The target is a cupin domain-containing protein from Pseudomonadota, possibly a single domain of it. Its binding site spans several strands and neighbouring loops, and the binder is a 126-residue nanobody.

Target sequence: MALQHAQSGEIIRPLSAEPQAELRSQALVSTPSLEIMRLVLKAGHVVPSHAVAGPITIHCLQGVIEVQAEGRWQRLHNNELMYLAENAEHALQVIADTVTLVTIQRLPRGF

Starting nanobody: QVQLQESGGGLVQAGGSLTLSCAVSGLTSSDYYVGWFRQAPGKEREFVAAIDWSSGRTYYTDSVKGRFTISRDNAKNTVFLQMNSLKPEDTAVYYCAADKGGTLSSFILGVGDDYWGQGTQVTVSS

This is the structural model for those sequences.
Amino acid sequence: MALQHAQSGEIIRPLSAEPQAELRSQALVSTPSLEIMRLVLKAGHVVPSHAVAGPITIHCLQGVIEVQAEGRWQRLHNNELMYLAENAEHALQVIADTVTLVTIQRLPRGF
Amino acid sequence: QVQLQESGGGLVQAGGSLTLSCAVSGLTSSDYYVGWFRQAPGKEREFVAAIDWSSGRTYYTDSVKGRFTISRDNAKNTVFLQMNSLKPEDTAVYYCAADKGGTLSSFILGVGDDYWGQGTQVTVSS
Repeated sequence: MALQHAQSGEIIRPLSAEPQAELRSQALVSTPSLEIMRLVLKAGHVVPSHAVAGPITIHCLQGVIEVQAEGRWQRLHNNELMYLAENAEHALQVIADTVTLVTIQRLPRGF
Repeated sequence: QVQLQESGGGLVQAGGSLTLSCAVSGLTSSDYYVGWFRQAPGKEREFVAAIDWSSGRTYYTDSVKGRFTISRDNAKNTVFLQMNSLKPEDTAVYYCAADKGGTLSSFILGVGDDYWGQGTQVTVSS
């Protein structure tokens, strides 16, 4: 079995499950400076509004997800990506079952 | 080595209040989110509230804002969830959780390297 998080240089296959496991949401990379999460969510799932200090990408690999940011909901389909600046409030709503990658640049300590 | 132990669950009438406690041990730094999740029967576990251990900032899911308050007592390494104006839909097993070095997003989604308590039942009768 591979490590829970990918090591530097390892290939990540976001649409593939671990042996003997269903594809599920999990952190794929978690370091002091970078987090990459795979989200596997059913239609109707809601992630409440929140913000993180660093910038984010939300990359829909499969399905349809809506992102609320900048006062409006916008839809992401297969292979579409949204960038959000640091401290941007956002919420998510799943429209059709999705596999989505979220990459967060973690900022070094607040100054 | 982080250990979390919840207490304070029970049966309460709608409109009532309840305080949950979570004893936290084994924190090696302030680089944690600590907070609460809940799981109602037949439902997915959902985020309730979090506190950033380093800054003290707090975060809540929309359905509990204005009713629930997360707080901490640093001297005793205890996190509290004050639950007011309780509704039958708040009925669930409540879990304390901690996540080292993750982001708020990974904590809210429950996908970080989380530590979990065993849960405490809260039942709100109408």

All structures and binding effects here are computed predictions, not experimental measurements. Numbering is sequential along each chain and follows no antibody scheme.

At the start, the binder's CDR3 loop makes most of the contacts. Its G101 backbone, T103 and S105 hydrogen-bond to target R106, E35 and H50 respectively, while its L104, I108, L109 and V111 cover a surface that includes target M37, L39, P48 and H50.

How does G102E affect binding, given that binder G102 in CDR3 only grazes target R106? The predicted effect is neutral, and the starting design remains the running best. The glutamate lies against R106 and forms a salt bridge, but the pose shifts. New contacts with target P48, S49 and H50 replace the hydrogen bonds from binder G101, T103 and S105, so gains and losses may cancel.

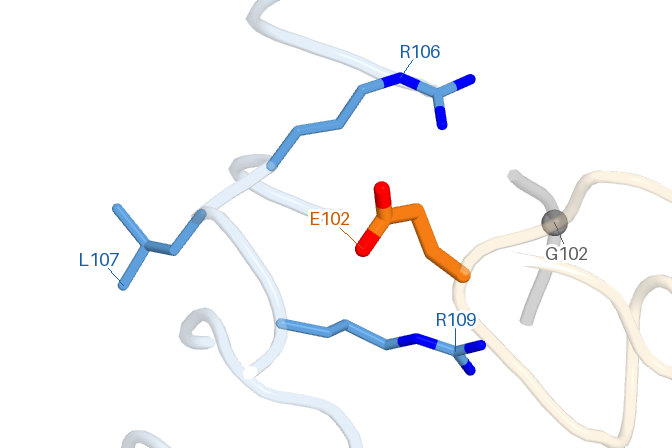
G102E near target R106, L107 and R109, with the old binder laid onto the new pose, the old side chain gray, the new one orange and target residues blue. In every panel, a dashed line is a polar contact in that particular model; a bond that most other predictions lack is treated as absent in the text.

Binder L104, also in CDR3, rests against target H50. What affinity change is expected from L104I? An increase is predicted, and this design becomes the running best. Isoleucine rests on the same histidine, so the contacts do not explain the gain, though branching closer to the backbone may steady the loop.

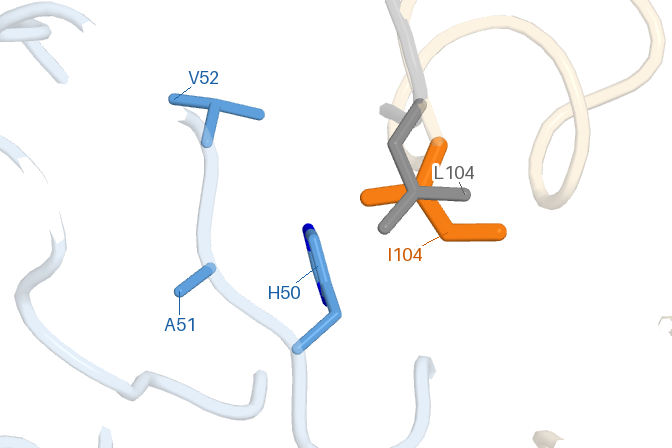
L104I beside target H50, A51 and V52.

Binder D31 in CDR1 forms a salt bridge with target R109, and binder S105 hydrogen-bonds to target H50. Do D31Y and S105G together compromise binding? No, predicted binding is intact but no better, and neither mutation is kept. Tyrosine touches R109 without the charge pairing, and glycine only brushes target H50 and V52. Other contacts rearrange, and gains such as a hydrogen bond from binder R57 to the target S49 backbone may offset the losses.

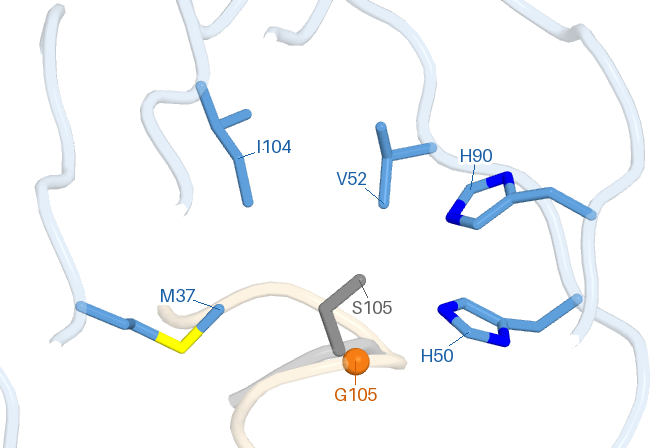
S105G among target M37, H50, V52 and H90.

Binder T28 in CDR1 has no lasting target contact, whereas T103 bonds to target E35 and leans on target I104 and R106. Does T28I with T103S reduce affinity? No, modelled affinity seems to increase, and both mutations carry forward. Serine keeps the E35 bond without threonine's packing, I28 makes no lasting contact, and binder D99 gains a salt bridge to target R109. A smaller residue may fit better beside E35, but the two effects cannot be separated.

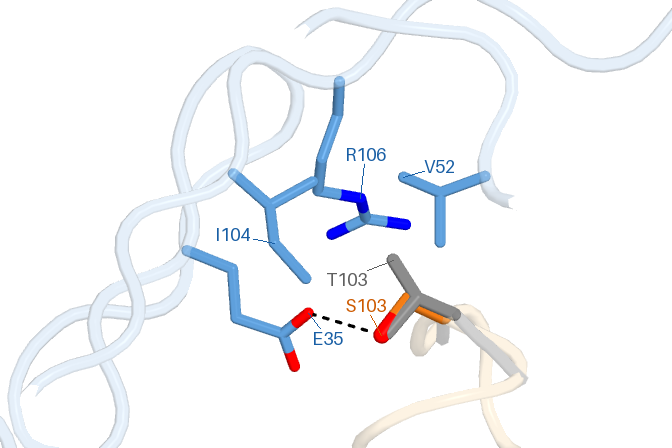
T103S with target E35, V52, I104 and R106.

Binder R57 in CDR2 pairs with the charge of target E89, while binder S105 still bonds to target H50. Does a design with R57N and S105H show enhanced affinity over the running best? No, predicted affinity is greatly diminished, and no reliable pose emerges. Losing the salt bridge, crowding H50 with a ring, or both could be responsible.

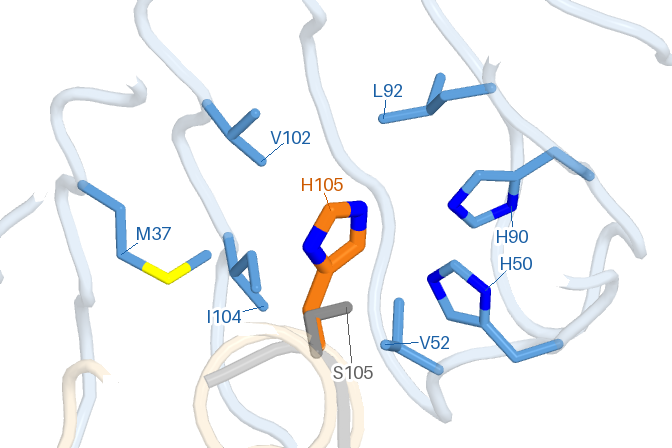
S105H amid target M37, H50, V52 and H90.

Binder V111 in CDR3 sits against target S25, Q26 and M37. Does V111N strengthen or weaken the complex? It weakens the modelled complex sharply, leaving the binder's placement uncertain. Asparagine is similar in size but polar, and probably a poor partner for the methionine.

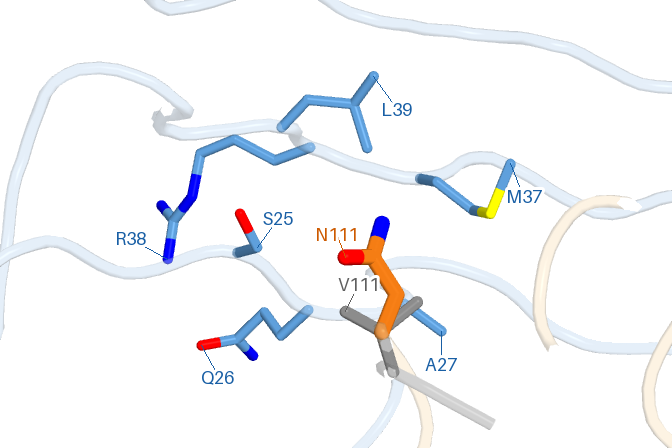
V111N near target S25, Q26, A27 and M37.

Binder D113 in CDR3 has no stable partner on the target. What does D113E do to binding? The prediction is unfavourable, and the mutation is dropped. The longer side chain reaches target H5, but binder D31 and D99 lose their salt bridges to target R109, which may cost more than the new contact returns.

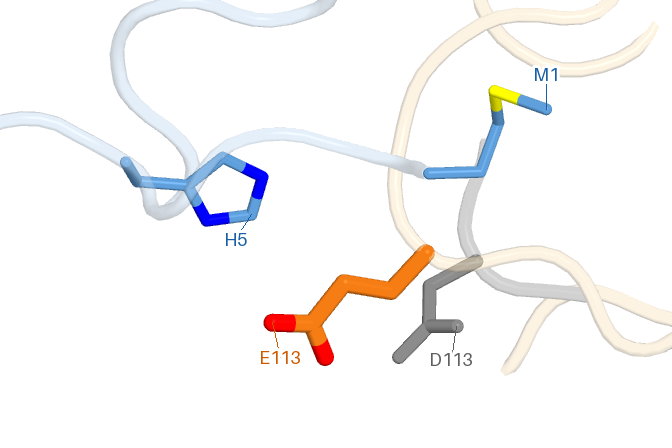
D113E beside target M1 and H5.

Binder S103 hydrogen-bonds to target E35. What is the expected affinity change for S103K? A large decrease, with no dependable pose. Lysine could in principle pair with glutamate, but its long side chain probably cannot fit where serine sits.

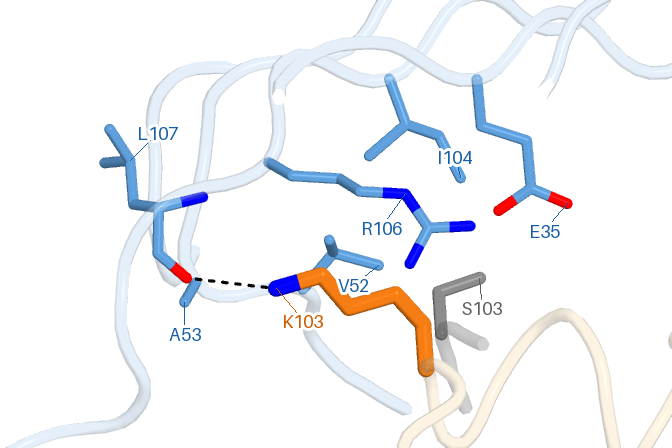
S103K with target E35, V52, I104 and R106.

Is binding compromised when S103Y replaces that same E35-bonding serine and D113V replaces the aspartate that lacks a target partner? Yes, severely so in the prediction, which cannot place the binder with confidence. An aromatic ring at 103 may be too bulky, although this design alone cannot apportion the blame.

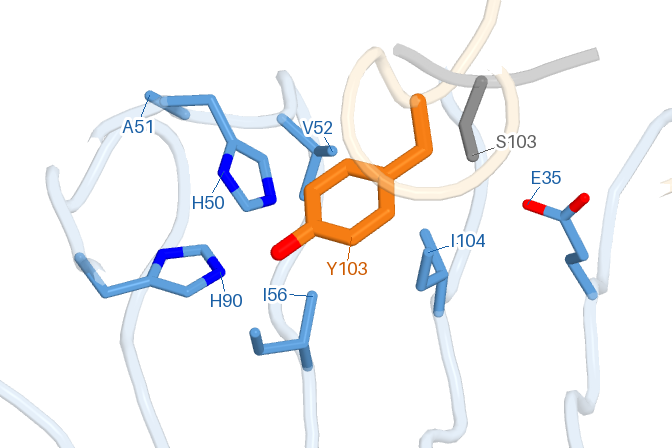
S103Y, laid onto the earlier design's pose, near target E35, H50, V52 and I104.

Does S103N, which offers target E35 an amide in place of serine's hydroxyl, reduce affinity? Yes, computed affinity seems to fall steeply. Asparagine keeps the hydrogen bond and adds packing against target V52 and I104, yet binder D31 and D99 lose their hold on target R109. Even modest extra bulk may nudge the binder out of position.

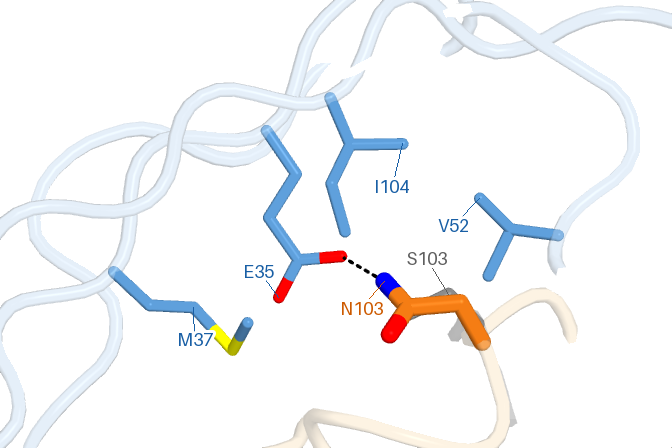
S103N among target E35, M37, V52 and I104.

Binder G101 bonds to target R106 through the backbone, and binder D113 still lacks a consistent contact. Does G101H with D113I enhance affinity over the running best? No, it is predicted to be much diminished. Histidine preserves the backbone bond and isoleucine finds no partner. Despite added packing at target M37 and A27, the salt bridges from binder D31 and D99 to target R109 disappear, a possible cause that either mutation could underlie.

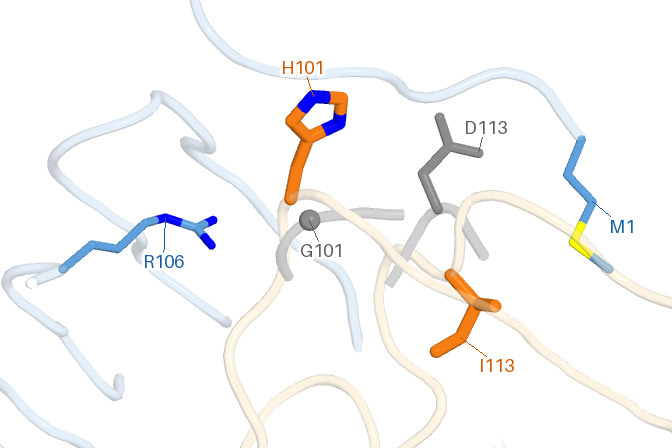
G101H and D113I with target M1 and R106.

Binder I108 in CDR3 lies across target P48 and H50. Does I108H make the complex stronger or weaker? Far weaker, by prediction, and without a trustworthy pose. A flat, more polar imidazole probably cannot reproduce isoleucine's hydrophobic fit against those rings.

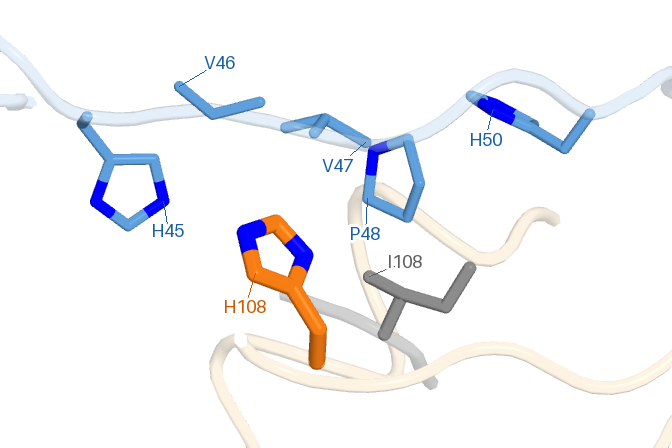
I108H near target V46, V47, P48 and H50.

Binder S106 in CDR3 is another hydrogen-bond partner of target E35. How does binding respond to S106N? Modelled binding suffers badly, and no convincing arrangement is found. As at 103, the space beside E35 may suit a short hydroxyl better than a longer amide.

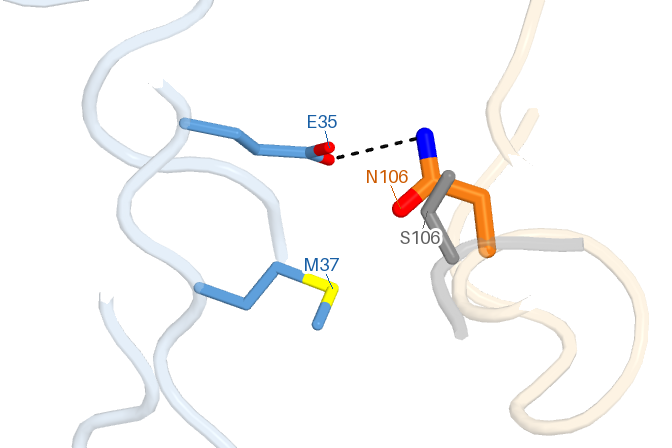
S106N beside target E35 and M37.

Binder V34 in CDR1 makes no persistent contact with the target. Which way is affinity expected to move with V34M? The prediction is an increase, and the mutation joins L104I, T28I and T103S in the running best. Methionine makes no persistent contact either, but binder Y33 gains a hydrogen bond to target R109 as binder D99 loses its salt bridge there. Position 34 usually faces a nanobody's core, so the benefit may come from repositioning CDR1.

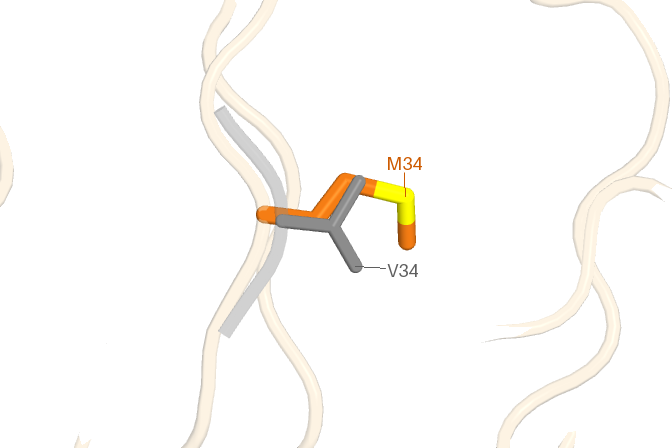
V34M, with no target residue close enough to be drawn.

Nearby, binder Y32 only skims target R109. Does Y32M compromise binding? No, predicted binding is about the same, and the running best keeps its tyrosine. Methionine skims R109 just as lightly, suggesting that this side chain contributes little to the interface.

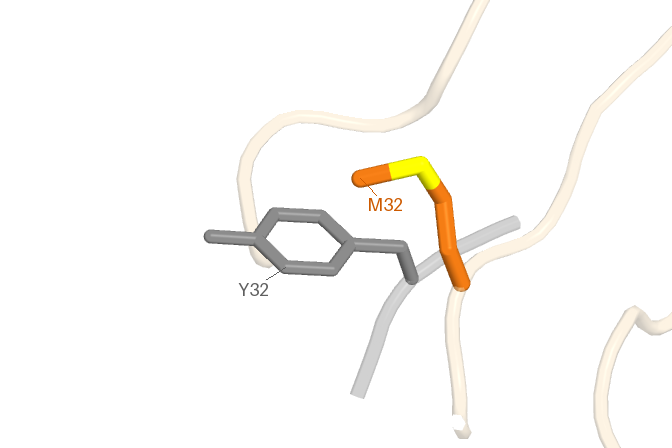
Y32M, with no target residue near enough to appear.

In the running best, binder S103 now holds target E35 through both backbone and side chain. Does S103Y on its own reduce affinity? Yes, modelled affinity seems to drop drastically, and the pose is unresolved. Tyrosine needs no help from D113V to do this, which supports the inference that position 103 has little room.

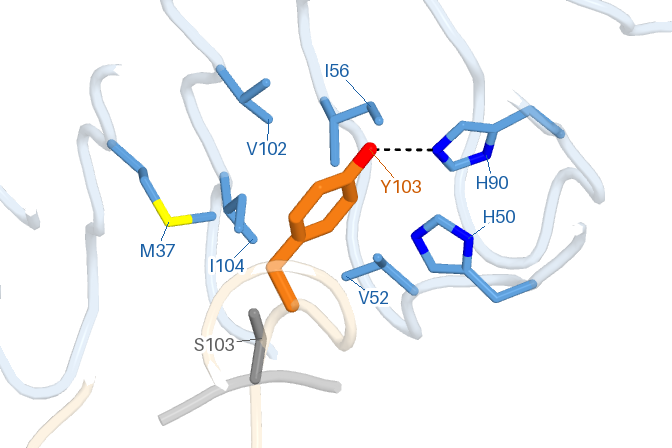
S103Y amid target M37, H50, V52 and I104.

Binder S54 in CDR2 hydrogen-bonds to target R109, and binder L109 in CDR3 covers target M37 and L39. Does S54D with L109V improve on the running best? No, predicted affinity is diminished, and both are discarded. Despite its complementary charge, aspartate hardly reaches R109, and binder Y33 loses its bond there too. Valine keeps target L39 and meets V47 but gives up M37. Either disruption could explain the decline.

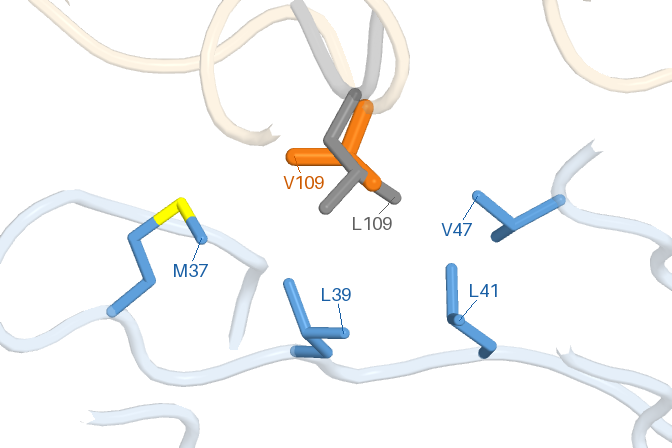
L109V with target M37, L39, L41 and V47.

The best design overall carries T28I, V34M, T103S and L104I. It is predicted to bind far better than the start, with moderate confidence in its modelled interface.

Final sequence: QVQLQESGGGLVQAGGSLTLSCAVSGLISSDYYMGWFRQAPGKEREFVAAIDWSSGRTYYTDSVKGRFTISRDNAKNTVFLQMNSLKPEDTAVYYCAADKGGSISSFILGVGDDYWGQGTQVTVSS

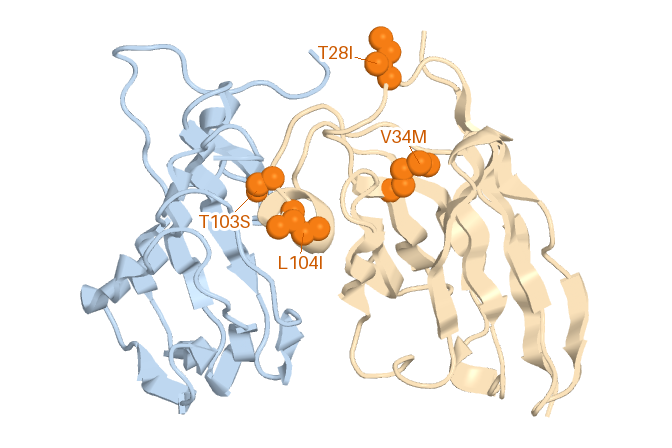
The whole final complex, with the target pale blue, the binder pale orange and side chains that differ from the start as orange spheres.

The predictions favour a CDR3 that combines small polar residues with aliphatic ones. Serines at binder positions 103 and 106 hydrogen-bond to target E35, S105 bonds to target H50, and G101 and G102 make backbone bonds with target R106. Hydrophobic packing comes from binder I104 on target H50, I108 on P48 and H50, L109 on M37 and L39, and V111 on S25, Q26 and M37.

Outside that loop, the favoured design surrounds target R109 with hydrogen bonds from binder Y33 and S54 and a salt bridge from binder D52, perhaps helped indirectly by M34. Binder R57 pairs with target E89, and binder Y59 rests on target H50.

The predictions argue against larger side chains at binder 103 and 106, polar replacements at 108 and 111, and mutations that strip contacts from target R109 without compensation. A new contact seems to help little when it displaces the existing network.